The target was an acyl carrier protein from Streptomyces bohaiensis: MNDQHAAATAGPSEDERAVQDWVLERLAAHLEVPVEQLPEDAVFTEVGLSSIRAVELVTEIEEQYDLELSPVLLYDHPSVLEVARRVTEARRGVAAGADG

The starting design was a 64-residue minibinder: SRTRKERLIRKLREAGEILLRFIRKLENAGGGDSDEEEIARVLREDADELFAYWEFLQEEAEQQ

A model of the two together, with the target as the first chain:
């Protein structure tokens, strides 16, 4: 039985999934709705997140993960899954040490 | 907190400046396409809101 294989399908890693879950919960808090009402890949503008709230969300993500993120992600079809992927990529760069 | 507020102030300005650059590209490219003008108008409203909030937070911080 390949239960582990199905659970580890080419989807997000466990680290990326944790980021996705956290971001989705913060999104729900900003929107003041239960997280269960949001799709897993919520698109920020489609769920009614204003630009101001979106910038606030980015600052929370930066603080949570000790990162710096470009606000450009807010304008390039922003969704919870895309943000989680970009956060995970940024964390990998920091974990690999300084580039300089 | 004060550190979160300072980060938000910087990020609001960055986002607004990114929007302004995109708007200018649309306005420069779009002379004959009304879709680009309409998109630019919507983005301008968004940028105005971001800069207004940025100004509010800046003034609040200066009074501290």
């Amino acid at each position: 039985m390949n239960d582990q294989h199905a659970a580890a399908t080419a989807g997000p890693s466990e680290d990326e999934r944790a980021v996705q879950d956290w971001v989705l919960e913060r999104l729900a808090a900003h929107l003041e709705v239960p997280v269960e009402q949001l799709p897993e890949d919520a698109v920020f503008t489609e769920v009614g997140l204003s630009s101001i709230r979106a910038v606030e969300l980015v600052t929370e993500i930066e603080e949570q993960y000790d990162l710096e993120l470009s606000p450009v992600l807010l304008y390039d079809h922003p969704s919870v899954l895309e943000v989680a992927r970009r956060v995970t990529e940024a964390r990998r760069g920091v974990a690999a040490g300084a580039d300089g | 907190s004060r550190t979160r507020k300072e980060r938000l102030i910087r990020k609001l300005r960055e986002a607004g400046e990114i929007l302004l650059r995109f708007i200018r590209k649309l306005e420069n490219a779009g002379g004959g396409d009304s879709d680009e003008e309409e998109i630019a108008r919507v983005l301008r409203e968004d940028a105005d809101e971001l800069f207004a909030y940025w100004e509010f937070l800046q003034e609040e911080a200066e009074q501290q």

The site comprised helical target residues S51, I52, V55, E56, T59, E62, E63, Y75 and D76, and loop residues L69, P71 and V72. The binder's first helix lay across most of it, while its second met S51 and I52. All structures and binding effects described here were computed, not measured. Mutations are always in the binder, and the residues they touch are the target's.

## Round 1

L8Q/L12V changed two leucines resting on V55, with L8 also reaching E56 and T59. Predicted binding was much weaker, with no reliable placement. A polar amide and a shorter side chain probably covered the greasy V55 poorly.

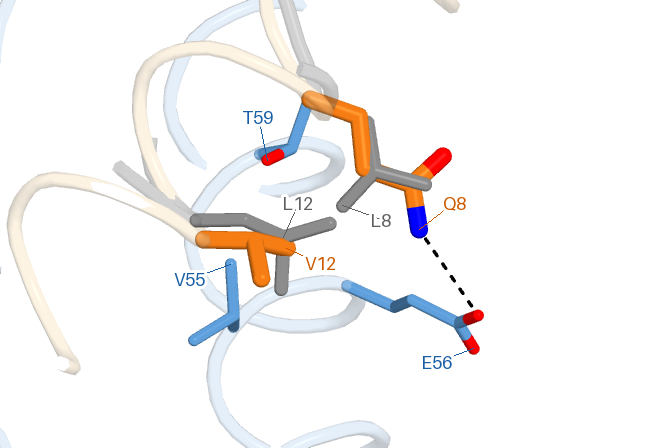
L8Q/L12V near V55, E56 and T59, with old side chains gray, new ones orange and target residues blue. Here and below, any dashes link polar atoms that lie close in one sampled model; only those that persist from model to model count as bonds in the text.

## Round 2

R4N/L50I/Y53V replaced the arginine paired with E63 and two residues against I52. The variant came out far behind in the prediction and had no dependable pose. Lost charge or poorer reach from the beta-branched replacements could have been responsible.

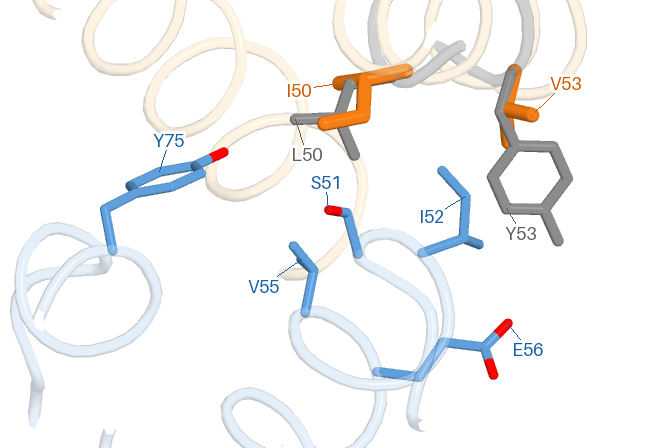
L50I/Y53V near S51, I52 and V55.

## Round 3

In E14I/I18W, both original residues touched P71, and I18 also met V72 and Y75. The pair was predicted to be very harmful. I14 kept P71, but W18 reached only Y75, and binder A15 left P71, suggesting that the bulky indole disturbed the fit.

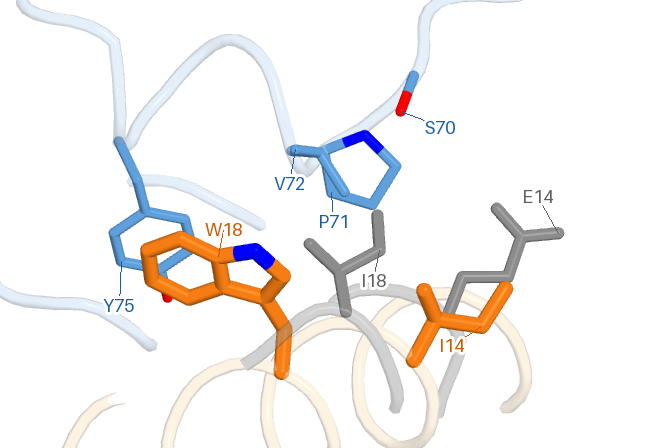
E14I/I18W near P71, V72 and Y75.

## Round 4

L8W/K11R/L19M altered the leucines on V55 and Y75, plus a lysine that paired with E62 and hydrogen-bonded to the L69 backbone. By the model, binding became far less likely. No convincing complex emerged, possibly because tryptophan or arginine crowded the interface.

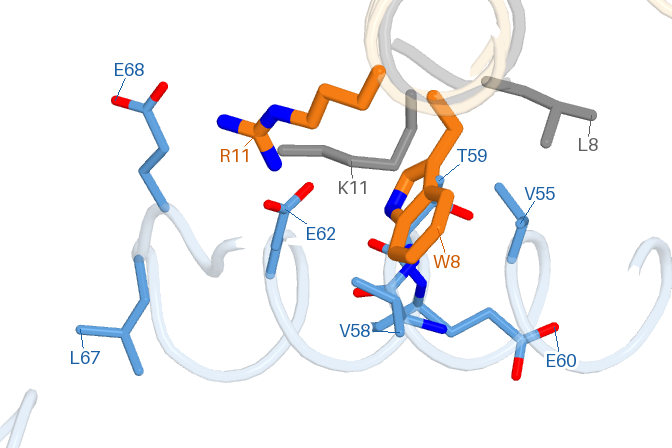
L8W/K11R overlaid on the earlier pose, near V55, T59 and E62.

## Round 5

K5T/F22R changed two residues without steady target contacts. Predicted binding improved, and this became the working design. T5 remained uninvolved, while R22 formed a salt bridge with D76. That charge pairing was the likely benefit, although neither mutation was tried alone.

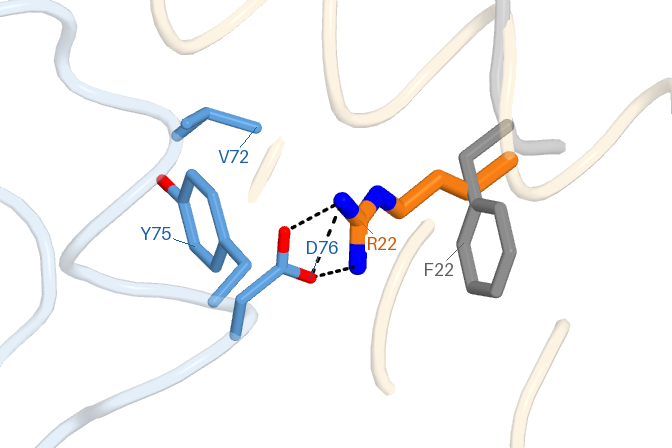
F22R near V72, Y75 and D76.

## Round 6

L8R/R10H/Y53V replaced the leucine on V55, an arginine now paired with E68, and the tyrosine on I52. Predicted binding was sharply reduced. R8 only grazed V55, V53 only grazed I52, and H10 held nothing; binder R7 also lost its bridge to E62. Thinner packing and lost charge pairs probably both mattered.

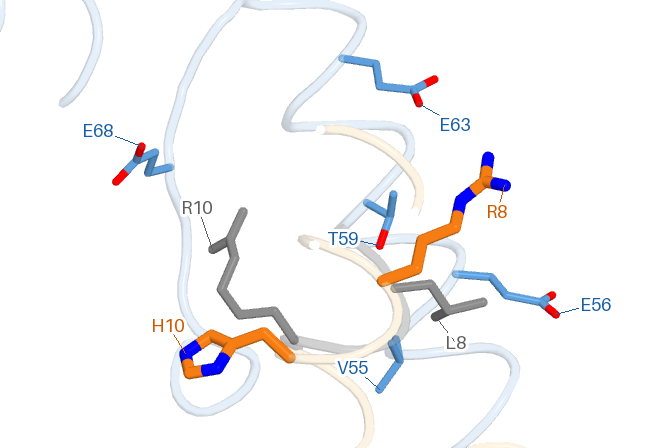
L8R/R10H near V55, E56, T59 and E68.

## Round 7

L12G/L19I changed the leucines against V55 and Y75. The model made this variant far less likely to bind and could not place it reliably. Glycine offers no side chain and destabilizes helices, a plausible explanation, though I19 may have contributed.

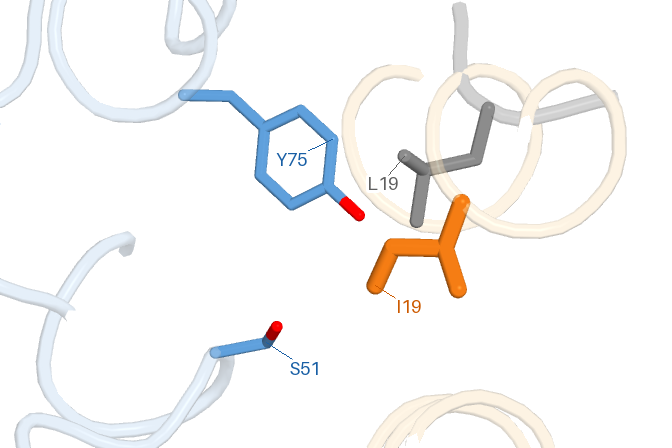
L19I near S51 and Y75.

## Round 8

R10K/K11M changed two residues paired with E68, the lysine also holding E62 and the L69 backbone. Predicted binding was weaker. K10 made no lasting contact, while M11 lay against V55, V58, T59 and P71. Extra hydrophobic contact apparently could not repay the lost polar bonds.

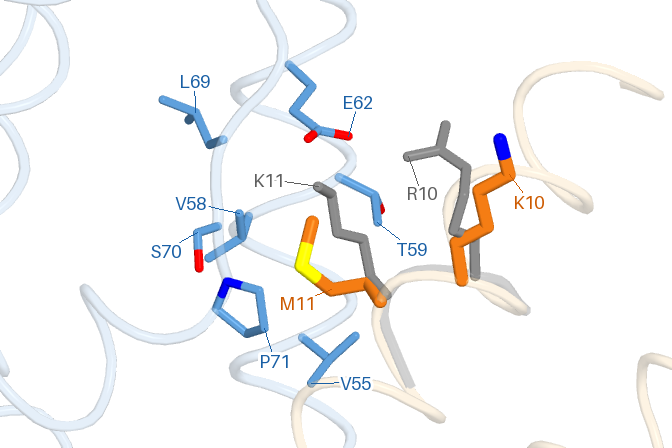
R10K/K11M near V55, V58, T59, E62 and P71.

## Round 9

E14Q/R22Y/E38R involved a P71 contact, the D76 salt bridge and a residue away from the target. It came out behind in the prediction. Q14 still met P71, but Y22 and R38 engaged nothing steadily, so losing the bridge was the likeliest cause.

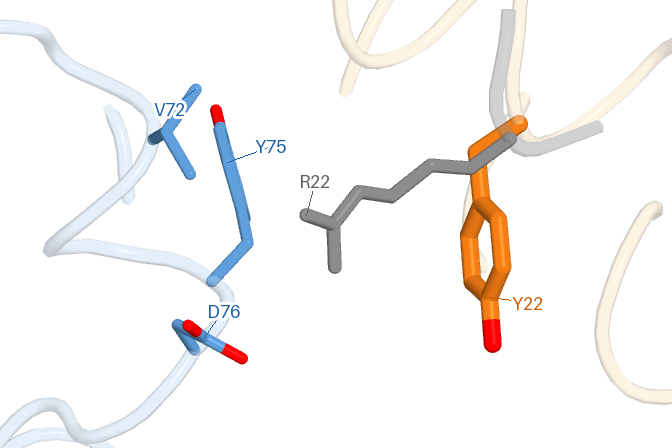
R22Y near V72, Y75 and D76.

## Round 10

A15M/R22H/L50Y replaced the alanine on P71 and Y75, the partner of D76, and the leucine on S51 and I52. Predicted binding was reduced. M15 added L74, Y50 added V55, and H22 hydrogen-bonded to Y75. These gains seemingly failed to offset the missing D76 bridge and binder I18's departure from V72.

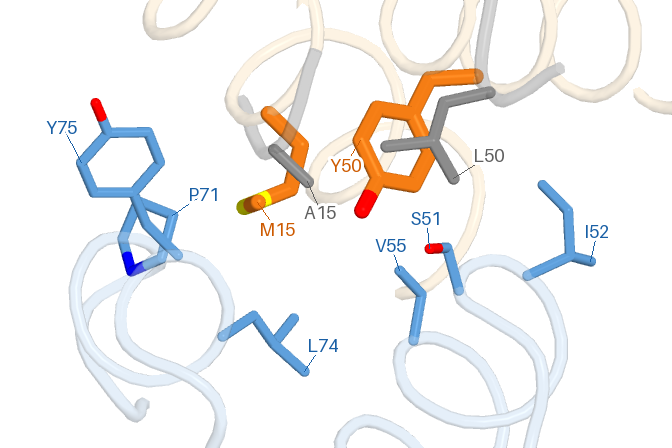
A15M/L50Y near I52, V55, P71, L74 and Y75.

## Round 11

L12R/E14R put arginines at positions touching V55 and P71. Predicted binding was far weaker, with no settled pose. Although the target is acidic, burying a charge against V55 was probably costly.

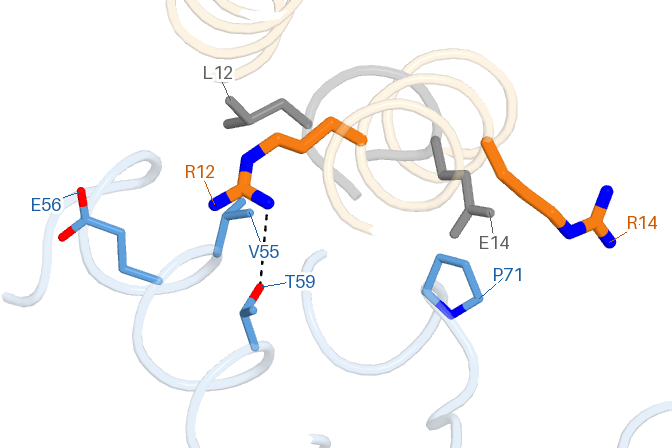
L12R/E14R near V55, T59 and P71.

## Round 12

R7Y/E14Q/E62A changed an arginine that touched T59 and E63, paired with target E62 and bonded to the L67 backbone, along with a P71 contact and the binder's own noncontacting E62. The variant came out far ahead in the prediction and became the working design.

Y7 lay against T59 and target E62, hydrogen-bonding to the latter; Q14 kept P71, and A62 stayed clear. Binder L19 gained V72, and binder L43 and D46 engaged Y75, though L8 left V55. The ring may have seated the helices better, and removing two acids may have eased repulsion, but their shares could not be separated.

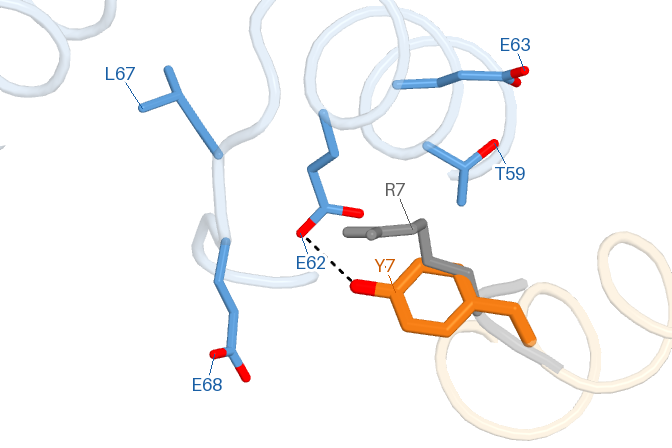
R7Y near target T59, E62, E63 and L67.

## Round 13

L19V/E49M/L50E altered the leucine on V72 and Y75, a hydrogen-bond partner of S51, and the leucine over S51, I52 and V55. The combination was predicted to be very harmful and yielded no trustworthy complex. A carboxylate beside I52 and V55 was one plausible culprit.

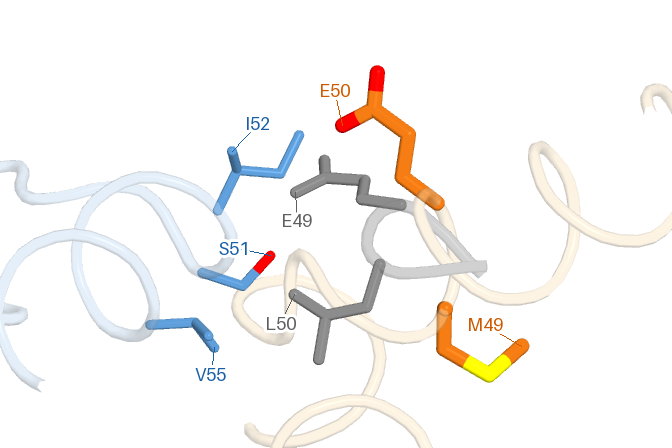
E49M/L50E overlaid on the earlier pose, near S51, I52 and V55.

## Round 14

R4K/K11L/L50F changed the partners of E63 and E62, and the leucine over I52 and V55. Binding was much less likely by the model, which found no firm placement. Like methionine earlier, leucine at 11 could not supply lysine's polar bonds, perhaps explaining part of the loss.

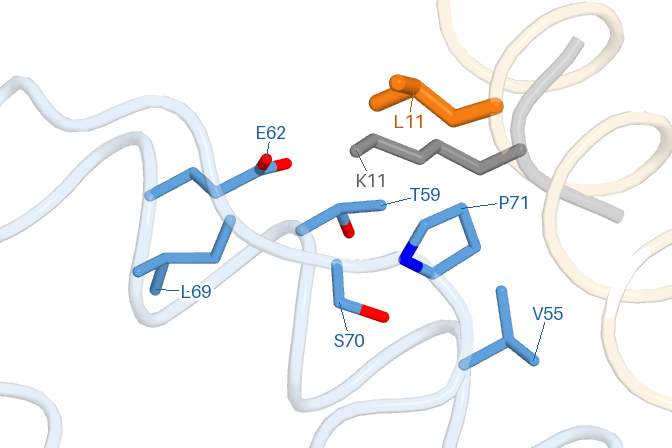
K11L overlaid on the earlier pose, near T59, E62, L69 and P71.

## Round 15

I18N/R22N/Y53I replaced the isoleucine on P71 and V72, the partner of D76, and the tyrosine on I52. Predicted binding was greatly reduced, leaving the pose uncertain. The short, neutral asparagines presumably provided neither hydrophobic cover nor charge pairing.

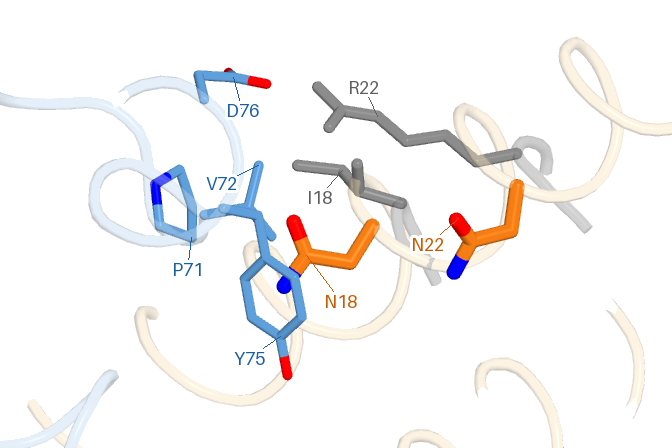
I18N/R22N overlaid on the earlier pose, near P71, V72 and D76.

## Round 16

L8S/L19W/D46F changed the leucine on E56 and two residues against Y75, including the aspartate hydrogen-bonded to it. The variant fell far behind in the prediction, without a credible pose. Two large rings may have crowded Y75, while serine offered little packing.

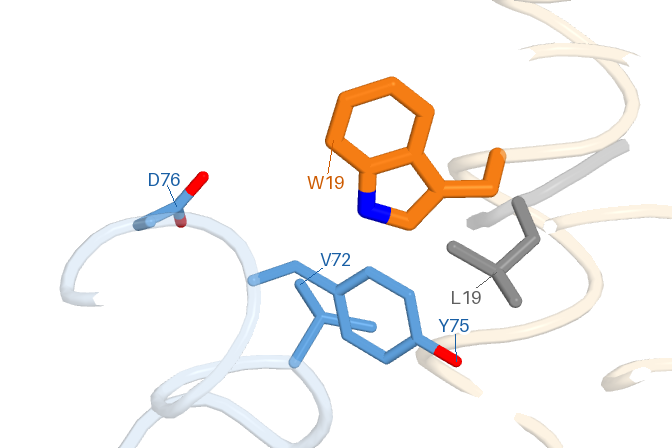
L19W overlaid on the earlier pose, near V72, Y75 and D76.

## Round 17

L19F/E49K altered the leucine on V72 and Y75 and the glutamate bonded to S51. Predicted binding was weaker. F19 kept both neighbors, but K49 merely brushed S51 and I52; binder D46 lost its bond to Y75, and binder L50 left V55. The second helix had apparently loosened.

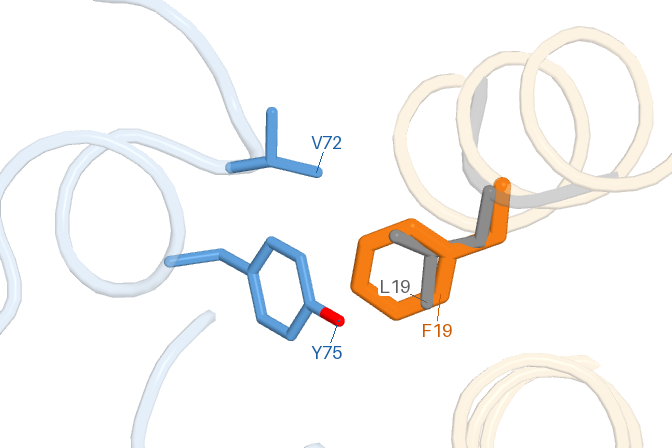
L19F near V72 and Y75.

## Round 18

L8Q/D46T/Y53M changed residues touching E56, S51 and Y75, and I52, respectively. By the model, the variant was far less likely to bind. With no reliable structure, the contacts could not show why, though the bond to Y75 was at risk.

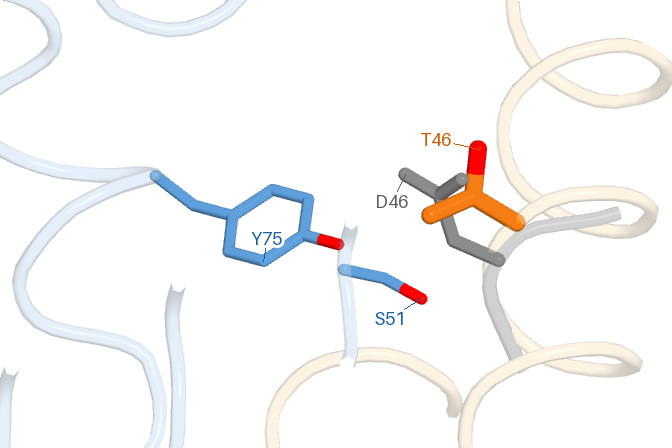
D46T overlaid on the earlier pose, near S51 and Y75.

## What the target wants

The best design came from round 12 and carried K5T/R7Y/E14Q/F22R/E62A. Its predicted binding was much stronger than at the start, with a confidently modelled interface.

Its sequence was: SRTRTEYLIRKLRQAGEILLRRIRKLENAGGGDSDEEEIARVLREDADELFAYWEFLQEEAAQQ

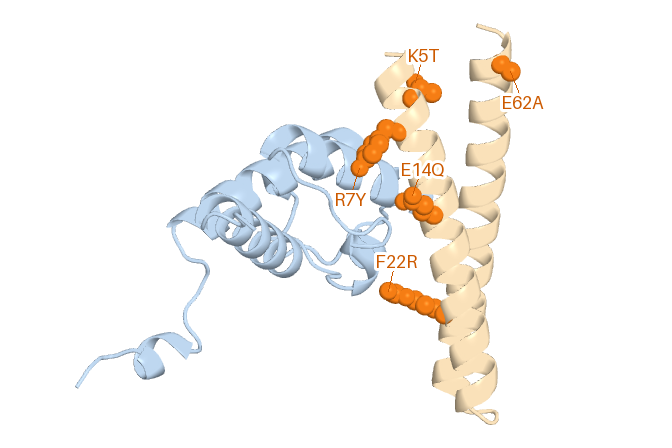
The final complex, with the target pale blue, the binder pale orange and side chains differing from the start as orange spheres.

The predictions favored a hydrophobic center bordered by well-placed polar groups. In the center, binder L12 and L50 covered V55, L50 and Y53 covered I52, and A15, I18, L19 and L43 lined the patch formed by P71, V72 and Y75. Leucine was also favored at binder position 8, beside E56.

Around this, the favored design used positive side chains at binder positions 4, 11 and 22 to meet target E63, E62 and D76, with K11 also bonding to the L69 backbone. Binder Y7, D46 and E49 supplied hydrogen bonds to target E62, Y75 and S51, and neutral Q14 rested on P71.

Since mutations always came in groups, individual preferences remain inferences. Still, the predictions argued against shrinking the central side chains, making them polar or charged, crowding them with tryptophan, or trading the salt bridges of K11 and R22 for extra packing.